A minibinder for a bacterial DUF1080 domain-containing protein

One leucine, on a strand of the target, sits where both helices of the starting binder can reach it. We begin there, on the surface of a bacterial DUF1080 domain-containing protein, with a binder of 65 residues.

The target sequence: MIRGYKTFRSAVLILFSIFFASSTFARQVEEWPYERLFKESDLVVIAHVQGWVVTKKEWNEKFFDKTRFEGVKTIFGANFSLKGDPPLCIWLNHFRYKEGAVRYNDGPGLVAFLKEPLQIEVKGNVKNKGKLHQQSQGLRKISQPEYLLFLKKNKDGEYEPVSGQLDADFSVRALFPAGNIGIRQK

The starting binder: MKEYKFPFPGDGFTVRFKVPDDASKRKIDIANYIIRKVEEFKNTDNPEIKKILKELMLFLASLLN

This is the structural model for those sequences.
């Protein structure tokens, strides 16, 4: 009797279709070259941090565990505007990892910001017996951390990263050497 | 047209851009910001700083055209 074979093949096709459907829900990451960032932003500024507040806004993107994240409004002062007329206080709505949360290896492109000035090690080439080698030339203080921001206005009249909350880091450039602490929380 | 050129040591990295004589206030302000940023980090061979300056120059210089 061949009836069982047809039933088995139908079950295999259904499972195969479910498997392919599951793979089509994988997270897509759009490209954000500077031309797109600038064109789609309502406000493009070089700015410094004035402060922040934690909000009760919950992570509602369909990826990643919301319990790891907290909503935050970071307050910026514009040092220089490249596009748009910045308010005195720029309220950026974004998310960050909660303190002590386990970070994803390939998680959302979240950002954190530094307020305080930094000192950075400056290295230079020094000739010694005709060979170049690097040597520390001391620490140089950065007067304040500055960020290049690409922002869109939301329905509340505040701002969000133009690249969205999943990939907020595309909308942010640190204009100082920060490593992972002051810019990206991936 | 005014031309600005800031060579950095080590690898032939140079910040270069031009400002039209009839540039708008925005374009002049962009140029002055670039100059200030270059002076803050001049004479470095720190790779992260050079990357920041290169990206900043590529973006901001495009706004001068």
């Amino acid at each position: 009797m061949i009836r069982g074979y047809k039933t088995f093949r139908s079950a295999v096709l259904i499972l195969f279709s479910i498997f392919f459907a599951s793979s089509t829900f994988a997270r897509q990451v759009e490209e954000w070259p500077y031309e797109r960032l600038f064109k789609e932003s309502d406000l493009v500024v070089i700015a410094h941090v004035q402060g922040w507040v934690v909000t009760k806004k919950e992570w509602n993107e369909k990826f990643f565990d919301k319990t790891r994240f907290e909503g935050v409004k970071t307050i910026f002062g514009a040092n220089f505007s490249l596009k748009g007329d910045p308010p005195l206080c720029i309220w950026l709505n974004h998310f960050r990892y909660k303190e002590g949360a386990v970070r994803y290896n390939d998680g959302p492109g979240l950002v954190a910001f530094l307020k305080e000035p930094l000192q950075i090690e400056v290295k230079g080439n020094v000739k010694n017996k005709g060979k170049l080698h690097q040597q520390s030339q001391g620490l140089r203080k950065i007067s304040q951390p500055e960020y290049l921001l690409f922002l869109k206005k939301n329905k509340d009249g505040e701002y969000e990263p133009v690249s969205g909350q999943l990939d907020a880091d595309f909308s942010v450039r640190a204009l100082f050497p920060a490593g992972n602490i002051g810019i990206r929380q991936k | 047209m005014k031309e600005y050129k800031f060579p950095f040591p080590g690898d032939g990295f140079t910040v270069r851009f031009k400002v039209p004589d009839d540039a708008s206030k925005r374009k002049i302000d962009i140029a002055n910001y670039i100059i200030r940023k270059v002076e803050e980090f001049k004479n470095t061979d720190n790779p992260e700083i050079k990357k920041i300056l290169k990206e900043l120059m590529l973006f901001l210089a495009s706004l001068l055209n």

That leucine is the target's L82, and its neighbours include F80, F38 and I46. The site also takes in a target loop running from L175 to G179, and the charged residues R140, E146 and R173. Every structure and effect described here comes from a computed prediction, and none is measured. Each design makes substitutions in the best binder so far, which we call the reference, and is compared with it.

Design 1. We start with F59V, in the binder's second helix, where the phenylalanine rests against target Y34, F38, L82, L148 and F150. The design comes out ahead in the prediction and becomes the reference. Valine reaches only Y34 and F38, and binder I30 and L60 loosen their hold on L82. Elsewhere, binder E40 and N43 gain hydrogen bonds to the target backbone at S143 and K123, and binder T44 meets target I120. Perhaps the smaller side chain lets the helices settle more comfortably.

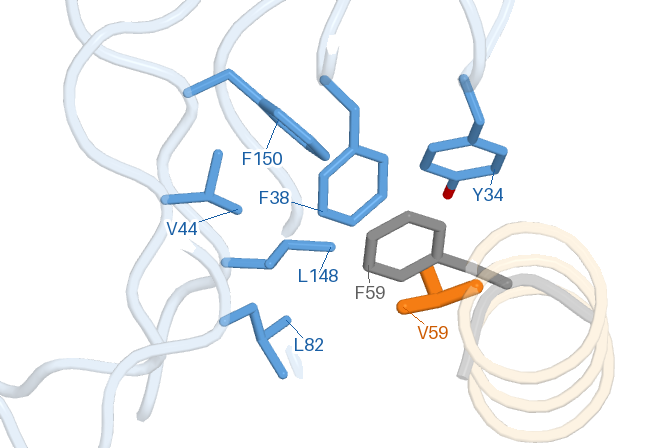
F59V beside target Y34, F38, L82, L148 and F150, with the old side chain gray, the new one orange and target residues blue. Throughout, dashed lines are the polar contacts of just the one model drawn; the text goes by what most predictions agree on, which may be fewer bonds.

Design 2. Next come E39F and E40H in the first helix, with K51E in the second. E39 only grazes target R140, E40 hydrogen-bonds to the target backbone at R140 and S143, and K51 has no lasting contact. This design ranks far lower, and the prediction cannot place it with confidence. Removing acidic side chains near an arginine may be costly, but the three substitutions cannot be separated.

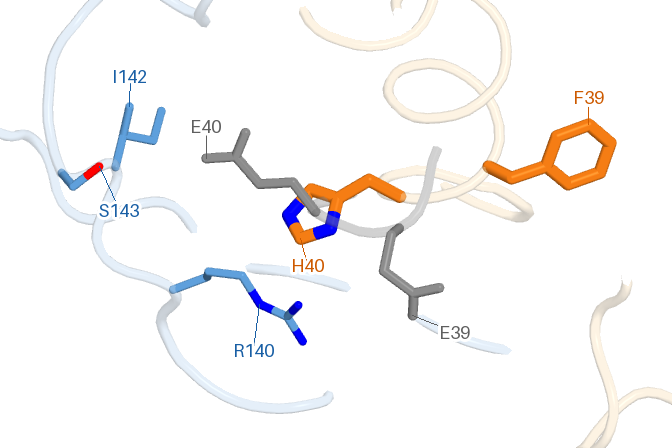
E40H and E39F near target R140, I142 and S143.

Design 3. Here we have I30T in the first helix, D45E in the connecting loop and L63V in the second helix. I30 brushes target I46, F80 and L82, D45 lies against target Q134, and L63 covers target F38 and L82. The combination falls far behind in the prediction, with no reliable binding arrangement. Threonine is more polar than isoleucine and valine is shorter than leucine, so together they may leave the greasy patch around L82 poorly covered.

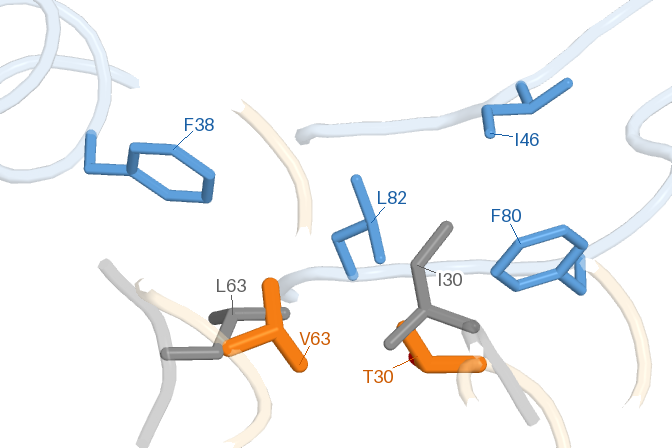
L63V and I30T with target F38, I46, F80 and L82.

Design 4. Now take E39D, E40I and L63E. As before, the two glutamates face the target around R140, while L63 sits on target F38 and L82. The result ranks far lower, and its position on the target is uncertain. Isoleucine has no side-chain hydrogen bond to offer, and glutamate brings a charge to a nonpolar surface. Either could contribute.

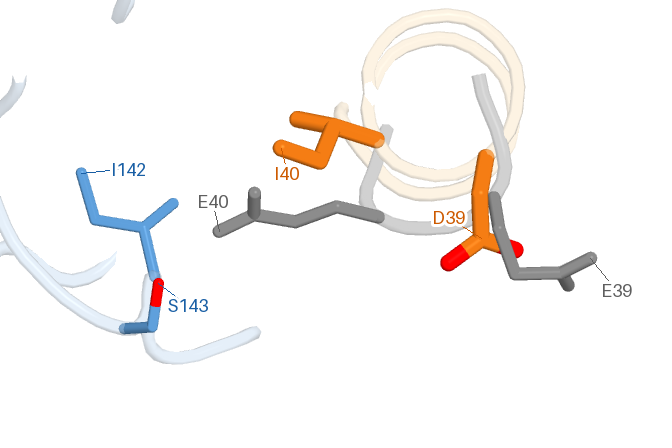
E40I and E39D near target I142 and S143, with the variant laid onto the earlier design's pose.

Design 5. The substitution is I52L, in the second helix, where isoleucine leans on target L175 and F176. In the prediction it comes out far behind, without a dependable placement. Leucine has the same atoms but branches farther from the backbone. Shape may matter in this particular binder, though we have no contacts to explain so large a drop.

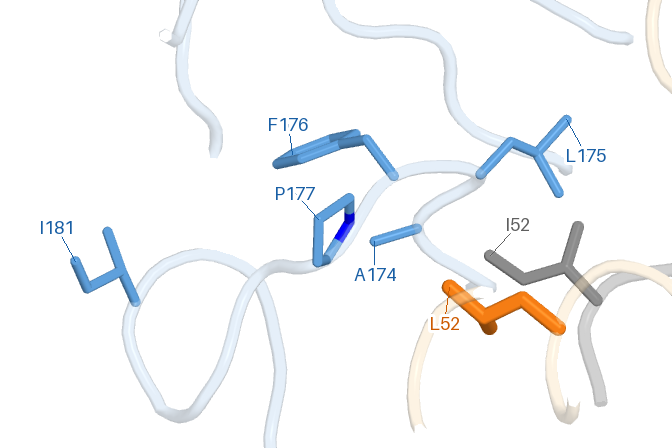
I52L beside the target stretch from A174 to P177, and I181.

Design 6. This one combines I35V in the first helix with P47E and I49Y in the second. I35 and P47 make no persistent contact, and I49 touches target P177. The design ranks far higher, and all three substitutions pass into the new reference. The binder shifts, with Y49 spanning target I120, F176 and P177, while V35 and E47 still make no regular contact. Binder R26 gains a hydrogen bond to the backbone of target G84, binder I30 regains L82, and binder E40 trades its backbone hydrogen bonds for a salt bridge with target R140. A broad aromatic ring plausibly suits that hydrophobic surface, but it is not tested alone, and replacing the proline could also matter.

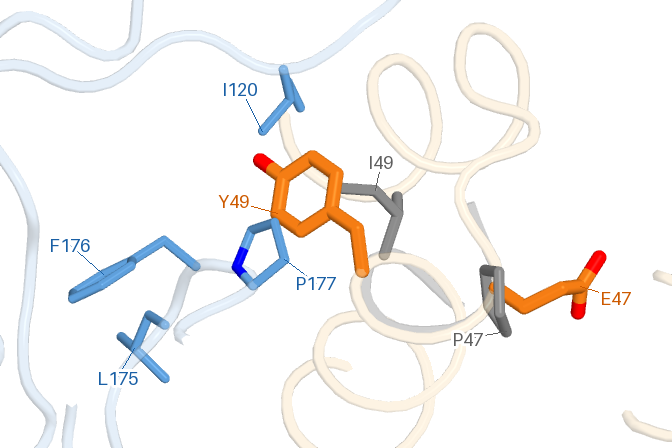
I49Y and P47E with target I120, L175, F176 and P177.

Design 7. We turn to I30W, at a first-helix position that now rests on target F80 and L82. The ranking is about level, so the reference stays. Tryptophan keeps both partners and adds target F38, but binder V59 loses F38 and binder E55 loses its salt bridge to target R173. There seems to be room for a large ring, with gains and losses roughly cancelling.

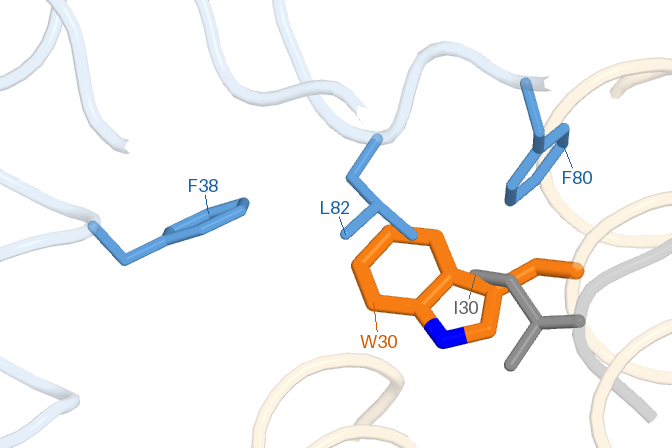
I30W with target F38, F80 and L82.

Design 8. T44S removes a methyl group from a binder loop residue that only skims target E121. The design lands far behind in the prediction. Serine holds no consistent contact, and the links from binder R26 to target G84 and binder E40 to target R140 disappear. The local contacts hardly explain this; threonine may help shape the loop that positions the helices.

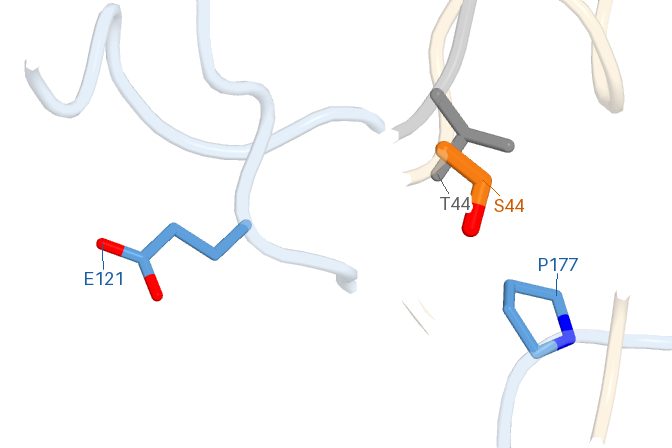
T44S near target E121 and P177.

Design 9. With I52F, a ring replaces the isoleucine lying against target L175 and F176. The prediction shows little difference, and we keep the reference. The binder moves, and F52 meets target R173 and L175. Binder K37 and Y49 now hydrogen-bond to the backbone of L175, binder R36 takes over K37's salt bridge with target E146, and the bridge to target R140 is lost. The interface appears to absorb the extra bulk by rearranging.

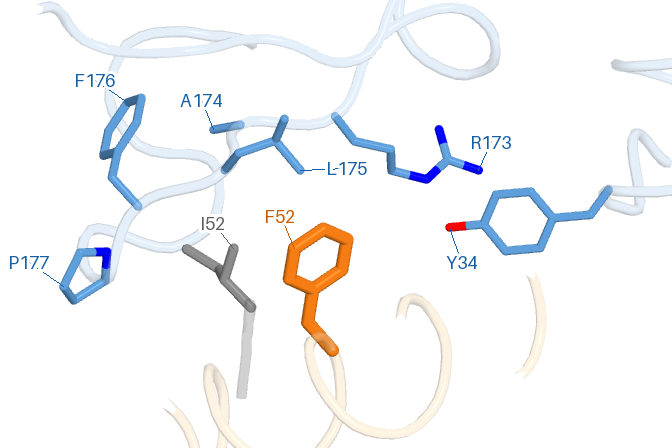
I52F with target Y34 and the stretch from R173 to P177.

Design 10. Y49W, I52M and V59S all lie along the second helix. Y49 covers target I120, F176 and P177, I52 contacts target L175 and F176, and V59 contacts target Y34 and F38. Together they rank far lower. In a shifted arrangement, W49 exchanges I120 for L175, M52 makes only glancing contacts, and S59 keeps just Y34. The first helix also loses polar links to target E146 and R140. Poorer hydrophobic fit is a likely cause, though we cannot assign it to one position.

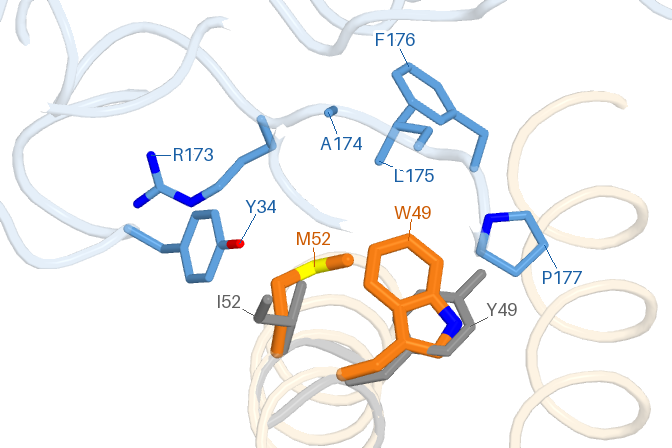
Y49W and I52M with target Y34 and R173 to P177, with the old binder laid onto the new pose.

Design 11. Consider D29E and I30M in the first helix, plus E55R in the second. D29 touches target F80, and I30 touches F80 and L82. E55 lies against target Y34, hydrogen-bonds to it, and pairs with target R173. This design comes out behind in the prediction. The binder shifts: E29 and M30 hold F80, but M30 misses L82 and R55 finds no stable partner. A positive charge facing R173 is a reasonable suspect, as is the thinner cover on L82.

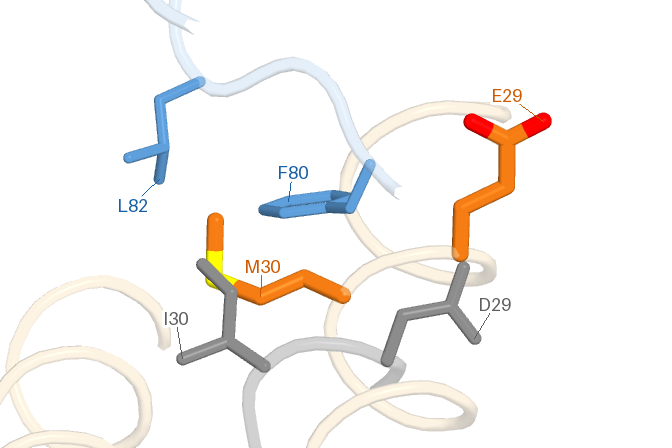
I30M and D29E with target F80 and L82.

Design 12. We return to I52L, now in the reference that carries Y49, where I52 still contacts target L175 and F176. It ranks about the same, and the reference is unchanged. Leucine moves onto target R173 as the binder shifts, while binder Y49 picks up L175 through packing and a backbone hydrogen bond. That compensation may be why the outcome differs from design 5. The effect of a substitution can depend on the sequence around it.

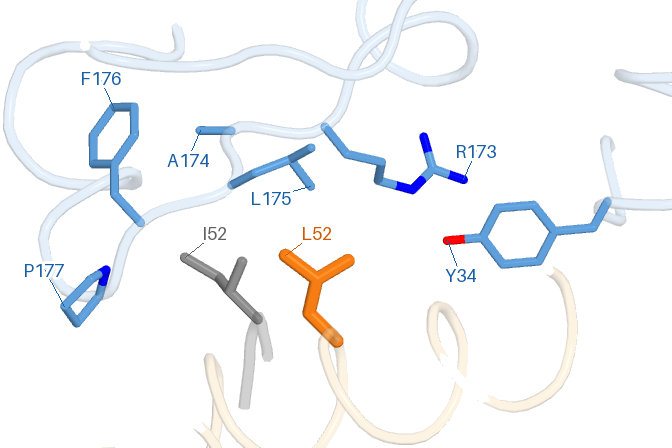
I52L with target Y34, R173, A174, L175, F176 and P177.

Design 13. The substitutions are I30T in the first helix, and E55L and L60S in the second. I30 and L60 both touch target L82, I30 also touches F80, and E55 engages target Y34 and R173. The prediction puts this design far behind and offers no trustworthy arrangement. Small polar side chains now face a greasy patch, while a greasy one replaces a charged partner. Any of these mismatches could be responsible.

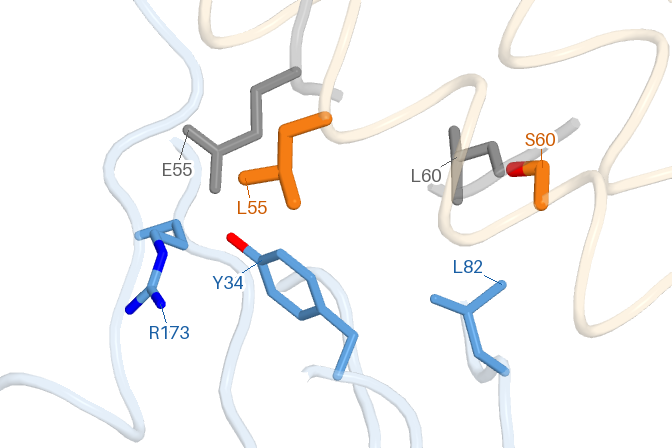
E55L and L60S with target Y34, L82 and R173.

Design 14. I30D places an acid where the first helix meets target F80 and L82. It ranks far lower. Aspartate retains only F80, and the binder slides: its I34 and L60 pick up F80, while its R26 leaves L82. Because this substitution stands alone, it is good evidence that a short, charged side chain suits the position poorly, probably because burying a carboxylate against hydrocarbon is costly.

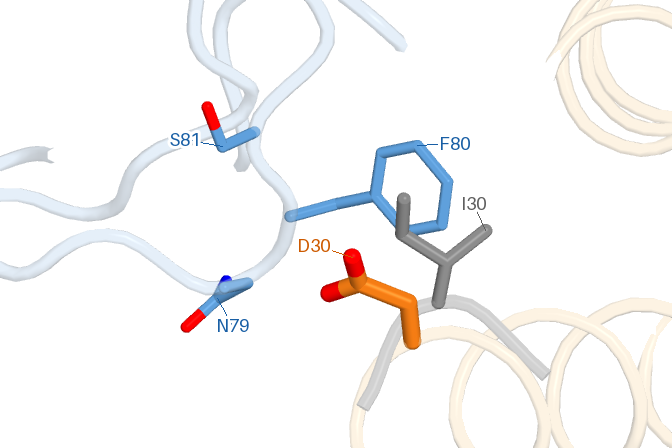
I30D near target N79, F80 and S81, with the old binder laid onto the new pose.

Design 15. Y33F removes a hydroxyl from the first helix, where tyrosine lies on target I46 and F80 and hydrogen-bonds to target E146. The two come out roughly even in the prediction, so tyrosine stays. Phenylalanine preserves the packing and gives up the hydrogen bond, which suggests that the hydroxyl adds little here.

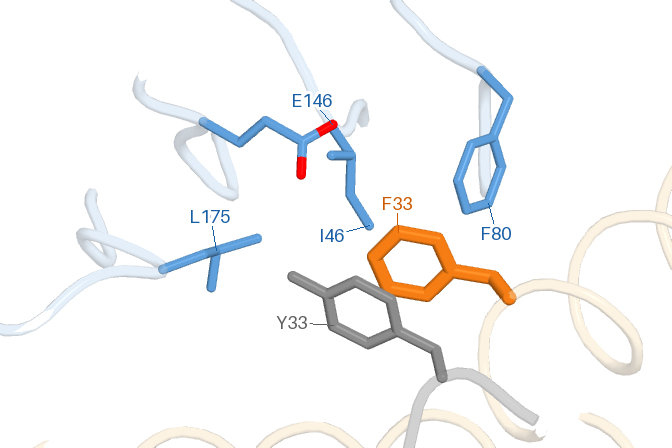
Y33F with target I46, F80, E146 and L175.

Design 16. E48Y sits near the start of the second helix. The glutamate rests on target P177 and hydrogen-bonds to the backbone of target A178 and G179. The design ranks lower. Tyrosine instead contacts target G179 and Q185, hydrogen-bonding to the latter, and the displaced binder loses its salt bridges to target E146 and R140. A carboxylate is well suited to accepting hydrogen bonds from backbone amides, and the ring apparently cannot fill that role.

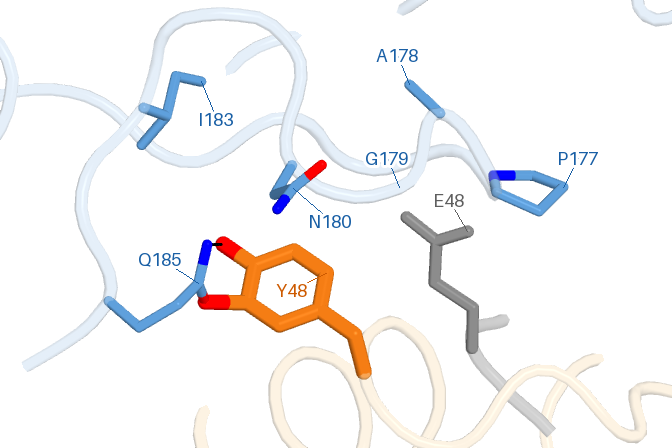
E48Y with target P177 to N180, I183 and Q185.

Design 17. Here E40D in the first helix accompanies E48K and L63F in the second. E40 pairs with target R140, E48 holds the target loop from P177 to G179, and L63 covers target F38 and L82. The design comes out far behind in the prediction. After a shift, neither D40 nor K48 keeps a regular contact, F63 reaches only F38, and binder I52 leaves target L175 and F176. Shorter reach, reversed charge and added bulk may each play a part.

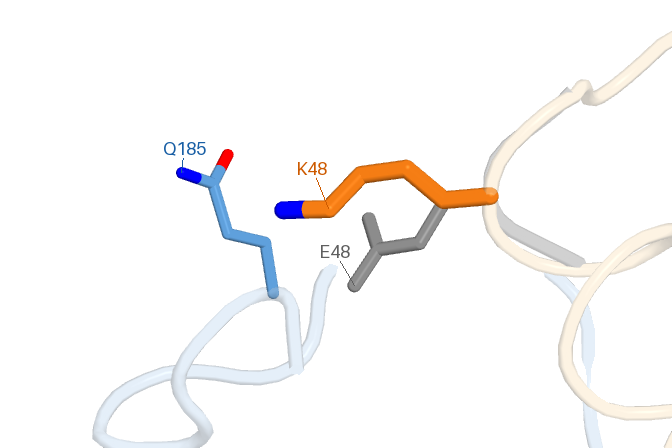
E48K near target Q185, with the old binder laid onto the new pose.

The best overall is design 6, which carries F59V from design 1 along with I35V, P47E and I49Y. It ranks far higher than the starting binder, and its interface is predicted with confidence.

Its sequence: MKEYKFPFPGDGFTVRFKVPDDASKRKIDIANYIVRKVEEFKNTDNEEYKKILKELMLVLASLLN

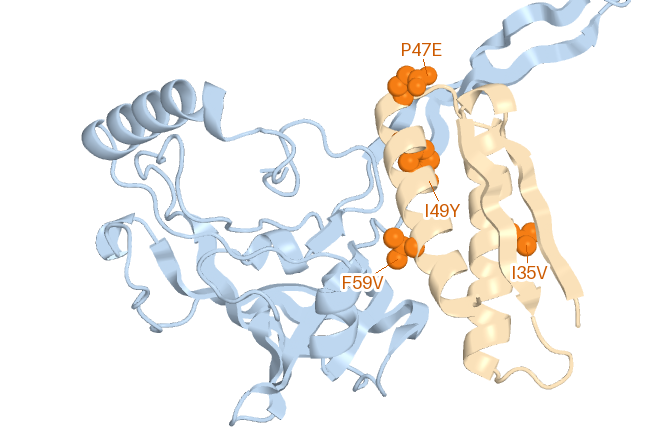
The whole final complex, with the target pale blue, the binder pale orange and the side chains that differ from the start as orange spheres.

So what does this target want? The predictions favor hydrophobic cover for the patch around target L82, F80 and F38, supplied by binder I30, L60 and L63. Position 30 accepts isoleucine or tryptophan. Position 33 takes tyrosine or phenylalanine against target I46 and F80, and at 59 valine is preferred to phenylalanine against target Y34 and F38. Across the site, the best design sets Y49 on target I120, F176 and P177, with I52 alongside. In that setting, leucine or phenylalanine at 52 does about as well.

Among the polar positions, the predictions favor E48 against the backbone of the target loop, and threonine over serine at 44. The best design also pairs binder K37, E40 and E55 with target E146, R140 and R173, although each of those bridges is lost in some design that ranks about level. The clearest things to avoid are aspartate at 30, serine at 44 and tyrosine at 48. With less certainty, since the evidence comes from combined substitutions, the predictions also disfavor polar side chains at 59, 60 and 63, and positive charges at 48 and 55.